# Nanobody substitutions against a HigA2-like protein

The target is a HigA2-like helix-turn-helix domain-containing protein from Commensalibacter intestini, possibly just one domain of it. The site spans helices and adjoining loops, mixing aromatic, aliphatic and charged side chains.

Target sequence: MRWECNENVSMITSLDIKKNTQGMLNELLQFYKQQGYIQREAQCLISKAVGISKHALSSLCVGKSKKIDAHVYLNIHQYHQEVMGNT

Starting nanobody: QVQLVESGGGLVQAGGSLKVSCAASGRTFSTAFLAWFRQAPGKEREFVSGIDWDDSTYYADSVKGRFTISRDNTKNTVSLQMDSLKPEDTAVYYCAASLGLREGYRRPENYKYWGQGTQVTVSS

Backbone model:
Amino acid sequence: MRWECNENVSMITSLDIKKNTQGMLNELLQFYKQQGYIQREAQCLISKAVGISKHALSSLCVGKSKKIDAHVYLNIHQYHQEVMGNT
Amino acid sequence: QVQLVESGGGLVQAGGSLKVSCAASGRTFSTAFLAWFRQAPGKEREFVSGIDWDDSTYYADSVKGRFTISRDNTKNTVSLQMDSLKPEDTAVYYCAASLGLREGYRRPENYKYWGQGTQVTVSS
Repeated sequence: MRWECNENVSMITSLDIKKNTQGMLNELLQFYKQQGYIQREAQCLISKAVGISKHALSSLCVGKSKKIDAHVYLNIHQYHQEVMGNT
Repeated sequence: QVQLVESGGGLVQAGGSLKVSCAASGRTFSTAFLAWFRQAPGKEREFVSGIDWDDSTYYADSVKGRFTISRDNTKNTVSLQMDSLKPEDTAVYYCAASLGLREGYRRPENYKYWGQGTQVTVSS
């Protein structure tokens, strides 16, 4: 993800992180459902893998979280690359 | 990200028992689909057993009732207890892992992570 350097950098950066996190988590849910896991199983698996609660996962998936810790974002990003990268 | 190291192979008499273990590293061990494959000389690598993150277990027909897979998330190990061993079980046994594989788990091409293998030899 690239950031634009302008007067709204921190706000734009926060919105981009939320959209990217939401996208990555929803792609992971869809991937696991295609692999034969039901929604509840996929949520449990993903939340355990990235180290967040199922409540936090649900909030991030719908874009309701107000802020995302950098290490949580990096864990999600890395996990997304591990699962969705080369097959 | 995931490294796998097998141990516990060796020589055993037919009808005997042996336990092979796989130590895994990496932060996602407890959520991986873990499997054992084996390869005899001149043959293709074949699925032996697998265990999913929820401890659901899977076995090749040739080993059902004789082999038992288990995982220990506190030690980051997956083990295969092999009972009633036959000479036909002689092979290199490989530990393998995938991060999202409830379908197609019998196909070795669907696994990203592999150990180096441990030799199991069953003498008659």

All structures and outcomes here are computed predictions, untested by experiment. Numbering runs sequentially along each chain rather than following an antibody scheme. Each trial alters the baseline, the best nanobody so far, in its binding loops, CDR1 to CDR3.

## Trial 1: serine 30 to aspartate

Q: What does an acid do here in CDR1?

A: The variant is predicted to bind better and becomes the baseline. Both side chains only graze target Lys48, but aspartate's negative charge plausibly complements that lysine.

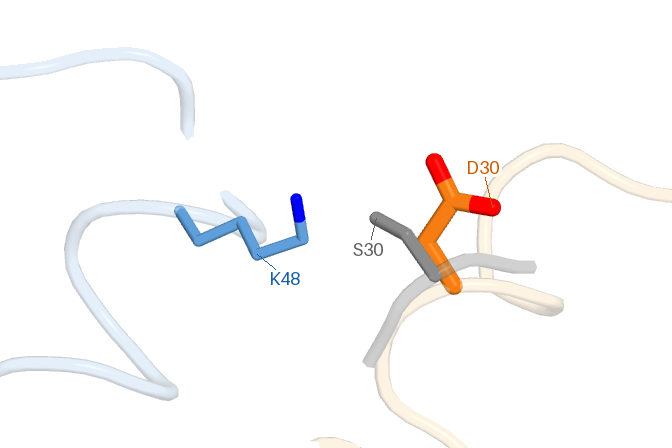
Serine 30 to aspartate beside target Lys48, with the old side chain gray, the new orange and target residues blue. Only one of the repeated predictions is pictured each time, with dashes for its possible hydrogen bonds; the text counts only contacts that most of the models share.

## Trial 2: glutamate 103 to leucine

Q: How does a hydrophobic replacement in CDR3 fare?

A: It is predicted to bind far worse, with no reliable pose. Glu103 lies against target Gln35 and Gly36, sharing a backbone hydrogen bond with Gln35. Leucine could keep that bond, so the contacts leave this unexplained.

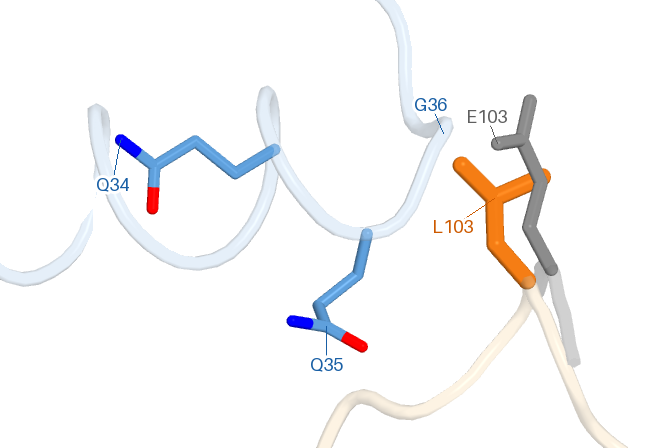
Glutamate 103 to leucine, overlaid on the baseline pose near target Gln35 and Gly36.

## Trial 3: aspartate 52 to tryptophan, leucine 99 to lysine, leucine 101 to isoleucine

Q: What follows from changing CDR2 and CDR3 together?

A: Predicted binding is far worse, and placement is uncertain. In the baseline, Asp52 hydrogen-bonds to target Tyr37, Leu99 rests on target Glu82 and Val83, and Leu101 makes little contact. No single substitution can be blamed.

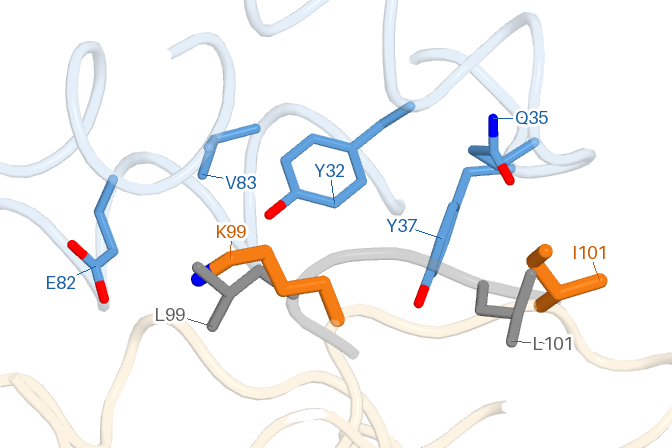
Leucine 99 to lysine and leucine 101 to isoleucine near target Tyr32, Tyr37 and Val83.

## Trial 4: aspartate 52 to asparagine

Q: Can an amide stand in for this CDR2 acid?

A: The variant is predicted to bind far worse and has no dependable pose. Asparagine is similar in size but neutral, suggesting that the hydrogen bond to target Tyr37 favors a charged acceptor.

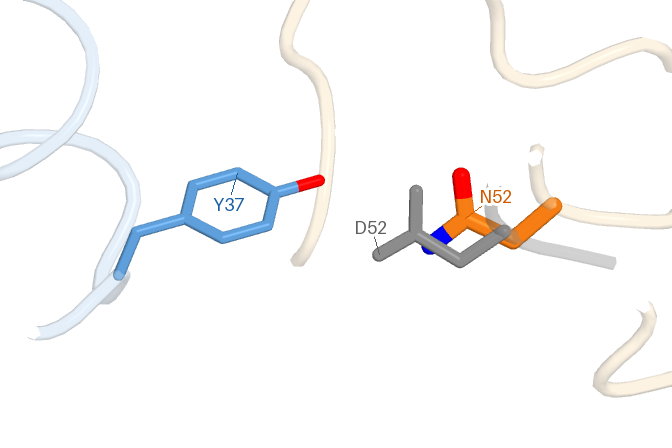
Aspartate 52 to asparagine beside target Tyr37.

## Trial 5: arginine 102 to asparagine

Q: What about a shorter, neutral residue in CDR3?

A: It is predicted to bind far worse, without a convincing pose. Arg102 lies against target Gly36 and Tyr37 and forms a salt bridge with target Glu41. Asparagine probably lacks the necessary reach and charge.

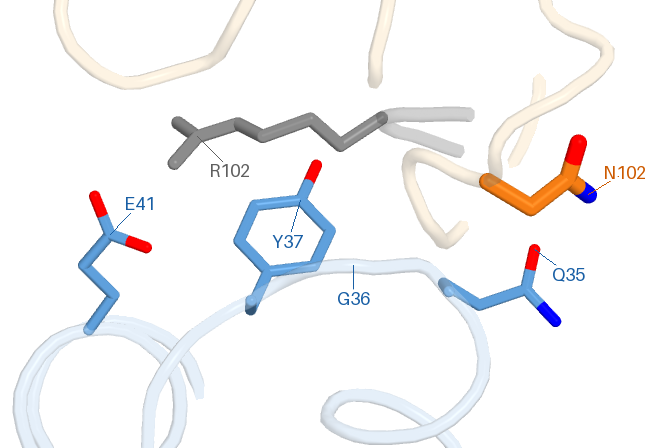
Arginine 102 to asparagine, overlaid on the baseline pose near target Tyr37 and Glu41.

## Trial 6: arginine 27 to lysine, threonine 31 to isoleucine, arginine 102 to glutamate

Q: How do two CDR1 substitutions combine with a charge reversal?

A: Predicted binding is far worse, and no clear pose emerges. Baseline Arg27 hydrogen-bonds to target Gln78, while Thr31 contacts target Leu45, Lys48 and Ala49. Glu102 might repel target Glu41, but its effect is not isolated.

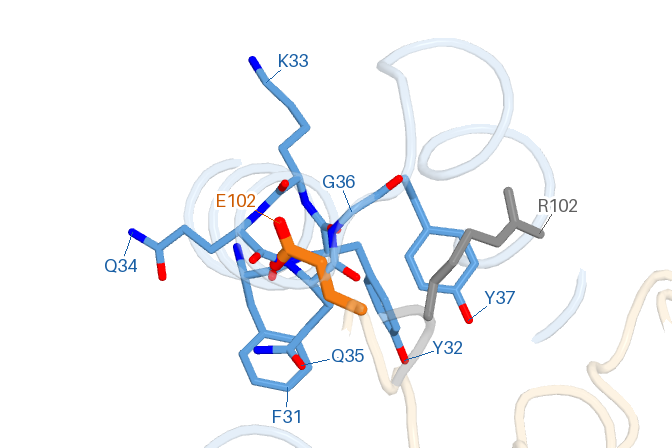
Arginine 102 to glutamate, overlaid on the baseline pose near target Gln35, Gly36 and Tyr37.

## Trial 7: leucine 99 to tyrosine

Q: What does an aromatic ring do here in CDR3?

A: This variant is predicted to bind better and is carried forward. Leucine contacts target Glu82 and Val83, with a backbone hydrogen bond to target Tyr32. Tyrosine packs against all three plus target Tyr79, and hydrogen-bonds to Glu82 instead. Broader packing probably outweighs the backbone bonds that binder Arg102 and Glu103 lose to target Gln35.

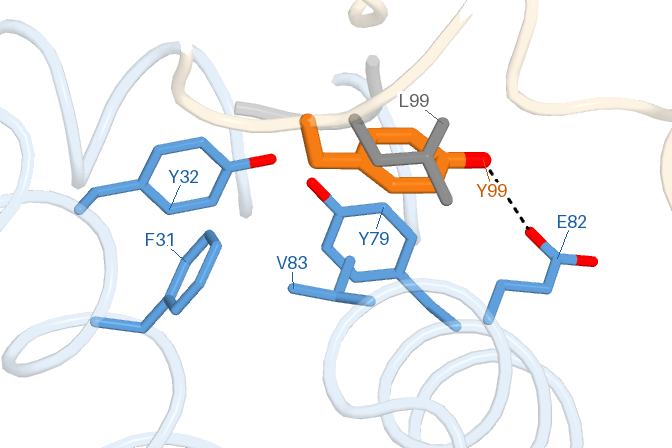
Leucine 99 to tyrosine among target Tyr32, Tyr79, Glu82 and Val83.

## Trial 8: tyrosine 99 to serine, lysine 112 to glycine, tyrosine 113 to phenylalanine

Q: What happens when three CDR3 side chains shrink?

A: The design is predicted to bind far worse and cannot be placed reliably. All three original residues hydrogen-bond to target Glu82, Lys112 and Tyr113 to its backbone. Stripping those polar groups and the Tyr99 ring may jointly loosen this patch.

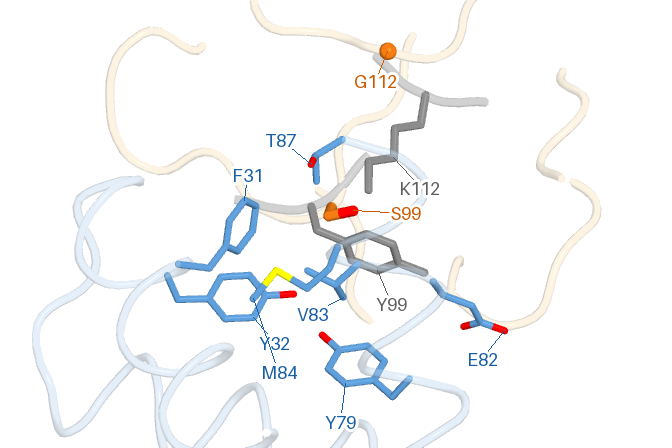
Tyrosine 99 to serine and lysine 112 to glycine near target Tyr79, Glu82 and Val83.

## Trial 9: threonine 31 to valine

Q: What if a methyl replaces this CDR1 hydroxyl?

A: Predicted binding is about the same, so the baseline stays. Similarly shaped valine keeps target Leu45, Lys48 and Ala49 and adds Tyr79, while binder Arg27 loses packing. The hydroxyl seems dispensable.

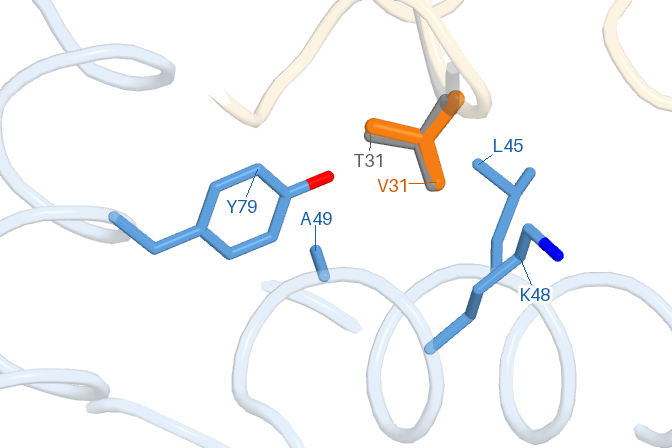
Threonine 31 to valine among target Leu45, Lys48, Ala49 and Tyr79.

## Trial 10: threonine 28 to arginine, glycine 100 to alanine, arginine 102 to tyrosine

Q: How does this CDR1 and CDR3 combination fare?

A: It is predicted to bind far worse, with no trustworthy pose. Tyr102 cannot form the salt bridge to target Glu41. However, replacing Thr28, which contacts target Tyr79 and Glu82, or enlarging Gly100 could also contribute.

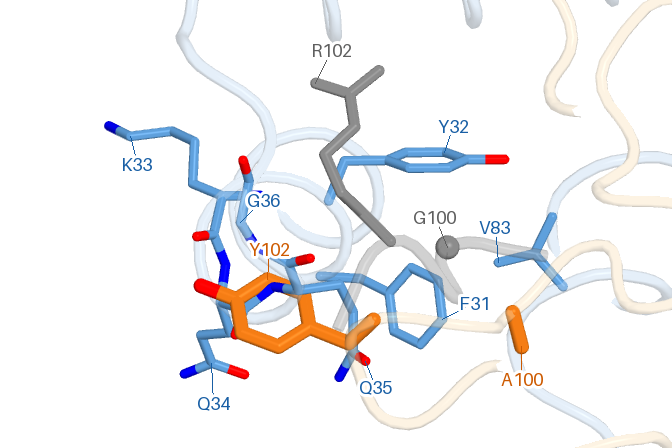
Arginine 102 to tyrosine and glycine 100 to alanine, overlaid on the baseline pose near target Phe31, Tyr32 and Gln35.

## Trial 11: glutamate 103 to leucine

Q: How does this substitution behave alongside binder Tyr99?

A: Again it is predicted to bind far worse, with placement uncertain. Glu103 now only brushes target Gln35 and Gly36, so its contacts offer no explanation.

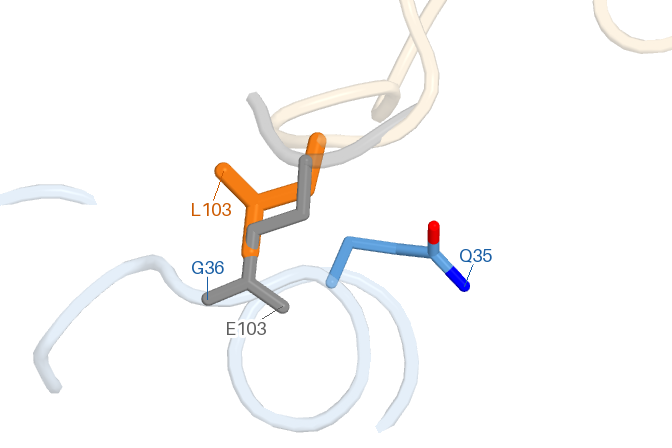
Glutamate 103 to leucine, overlaid on the baseline pose beside target Gln35 and Gly36.

## Trial 12: phenylalanine 33 to leucine

Q: What does removing this CDR1 ring do?

A: The variant is predicted to bind worse, although binder Arg27 gains a salt bridge to target Glu82. Phenylalanine skims target Tyr37, whereas leucine makes no stable contact. The ring may support the binder's loops.

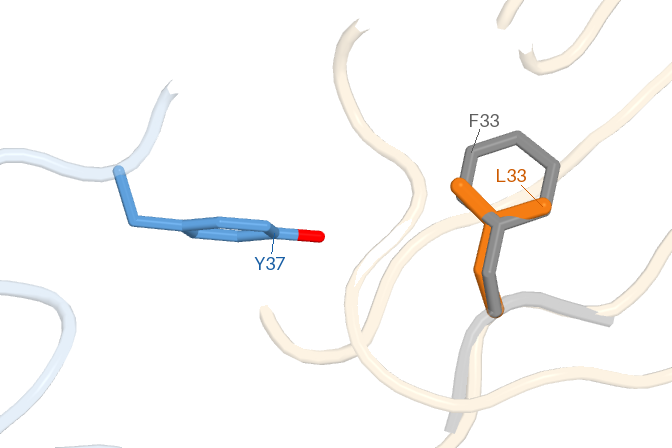
Phenylalanine 33 to leucine near target Tyr37.

## Trial 13: threonine 31 to glycine

Q: What if this position has no side chain?

A: Predicted binding is far worse. Packing against target Leu45, Lys48 and Ala49 gives way to glancing contacts with Tyr32, Leu45 and Tyr79. Since valine is tolerated, filling this space appears to matter.

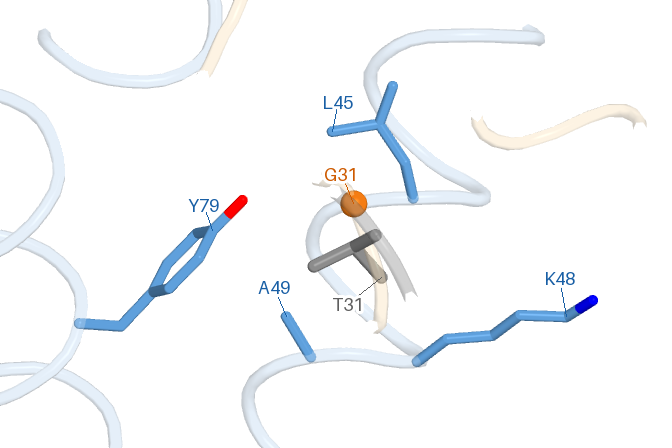
Threonine 31 to glycine near target Leu45, Lys48 and Ala49.

## Trial 14: aspartate 30 to serine, tyrosine 99 to leucine, asparagine 110 to serine

Q: How do two reversions and a further CDR3 substitution fare?

A: Together they are predicted to bind far worse. Ser30 loses the salt bridge that Asp30 now forms with target Lys48, and Leu99 loses packing on target Tyr32 and Tyr79. Position 110 makes no lasting contact either way. This agrees with trials 1 and 7.

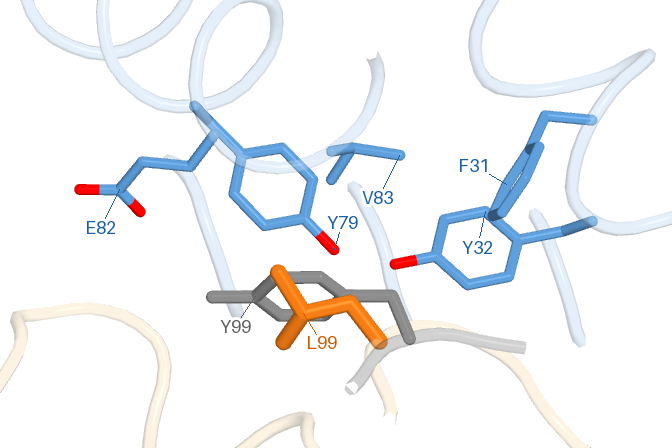
Tyrosine 99 to leucine near target Tyr32, Tyr79, Glu82 and Val83.

## Trial 15: aspartate 30 to glutamate, aspartate 52 to glycine, leucine 101 to methionine

Q: What follows from altering all three loops?

A: The result is predicted to bind far worse. Glu30 touches target Lys48 without the salt bridge, Gly52 loses target Tyr37, and Met101 remains peripheral. Either lost interaction could matter.

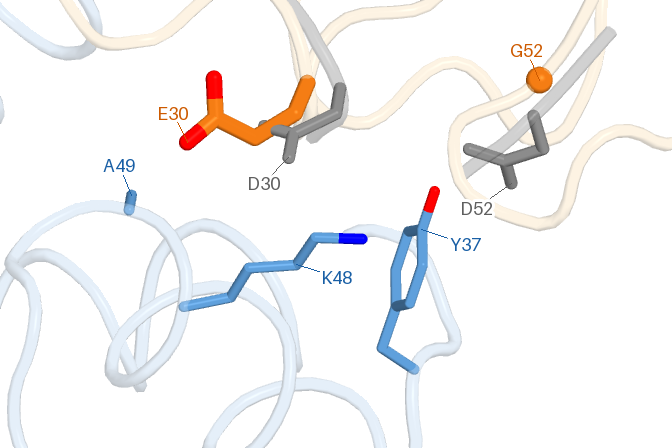
Aspartate 30 to glutamate and aspartate 52 to glycine near target Lys48 and Tyr37.

## Trial 16: threonine 31 to valine, alanine 32 to leucine, glutamate 103 to leucine

Q: How do three hydrophobic substitutions act together?

A: They are predicted to bind far better, giving a new baseline. Val31 keeps threonine's contacts, Leu103 settles against target Gln35 and Gly36, and binder Gln1 and Leu101 gain backbone hydrogen bonds to target Glu82 and Tyr37, respectively.

Alone, Val31 is neutral and Leu103 unfavorable. Leu32, like alanine, has no stable target contact and might reshape the loops, but it is never tested alone. The credit belongs to the combination.

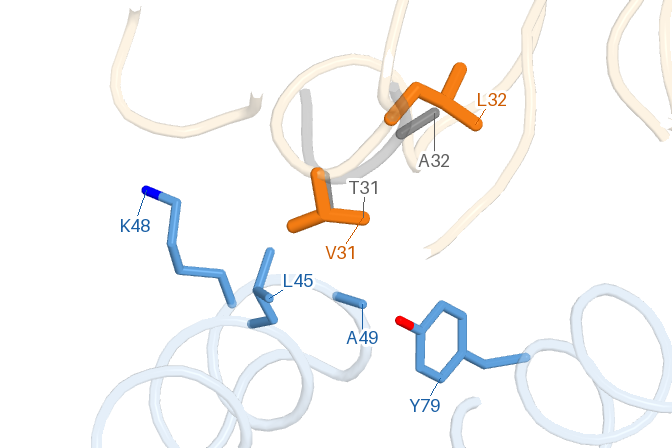
Threonine 31 to valine and alanine 32 to leucine near target Leu45, Lys48 and Ala49.

## Trial 17: glycine 100 to threonine

Q: What does a branched side chain do here in CDR3?

A: It is predicted to bind far worse. Threonine presses against target Phe31 and Tyr32, which glycine only skims, but binder Leu101 loses its bond to target Tyr37 and Leu103 leaves target Gly36. The extra bulk may displace the loop.

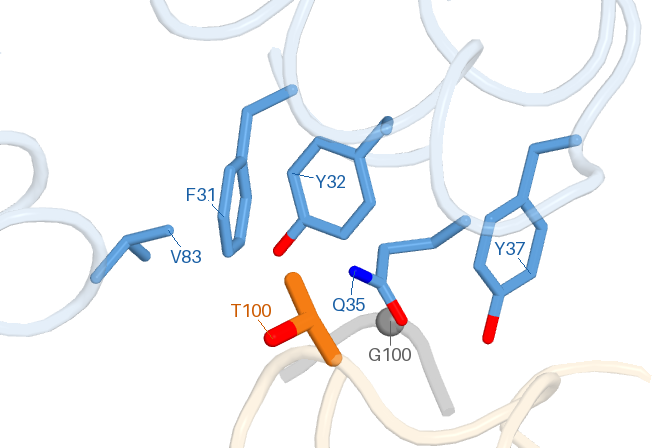
Glycine 100 to threonine near target Phe31, Tyr32 and Tyr37.

## Trial 18: tyrosine 99 to proline

Q: What does a backbone-constraining residue do here?

A: The variant is predicted to bind worse. Proline retains target Tyr79 and Val83 but loses Glu82, while binder Leu101 and Arg102 lose backbone bonds to target Tyr37. Shorter reach and altered loop geometry may both contribute.

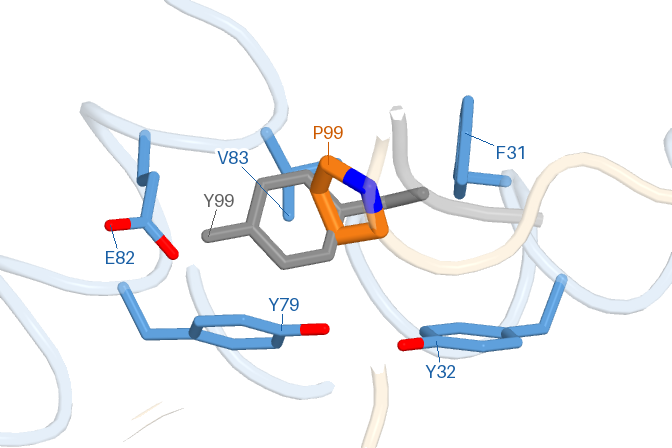
Tyrosine 99 to proline near target Tyr79, Glu82 and Val83.

## The resulting design

The best design comes from trial 16 and carries Asp30, Val31, Leu32, Tyr99 and Leu103. It is predicted to bind far better than the start, with a confidently modelled interface.

Final nanobody: QVQLVESGGGLVQAGGSLKVSCAASGRTFDVLFLAWFRQAPGKEREFVSGIDWDDSTYYADSVKGRFTISRDNTKNTVSLQMDSLKPEDTAVYYCAASYGLRLGYRRPENYKYWGQGTQVTVSS

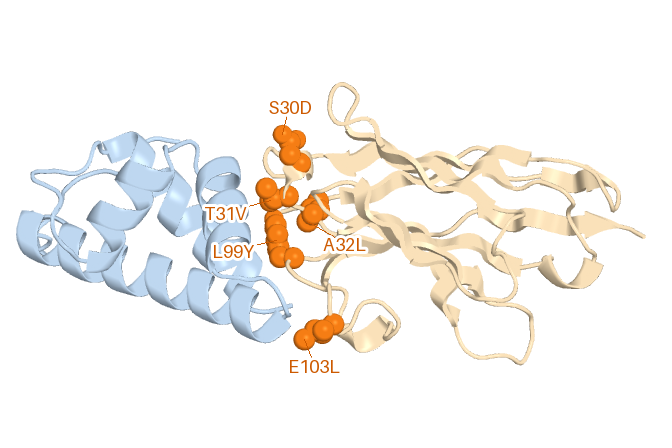
The final complex, with the target pale blue, the binder pale orange and substituted side chains as orange spheres.

## What this target wants

The predictions favor binder Asp52 and Arg102 around target Tyr37, with the arginine also pairing with target Glu41. They favor tyrosine at binder position 99 against target Tyr79, Glu82 and Val83, a small branched residue at 31 against target Leu45, Lys48 and Ala49, and aspartate at 30 near that lysine. Binder Trp53, against target Glu41, Cys44 and Leu45, and Lys112, bonded to the target backbone around Glu82, also contribute contacts, though neither is varied alone.

The predictions argue against removing the charge at binder position 52 or 102, emptying 31, enlarging Gly100 or losing the ring of Phe33. Leu103 is favored only in company with Val31 and Leu32.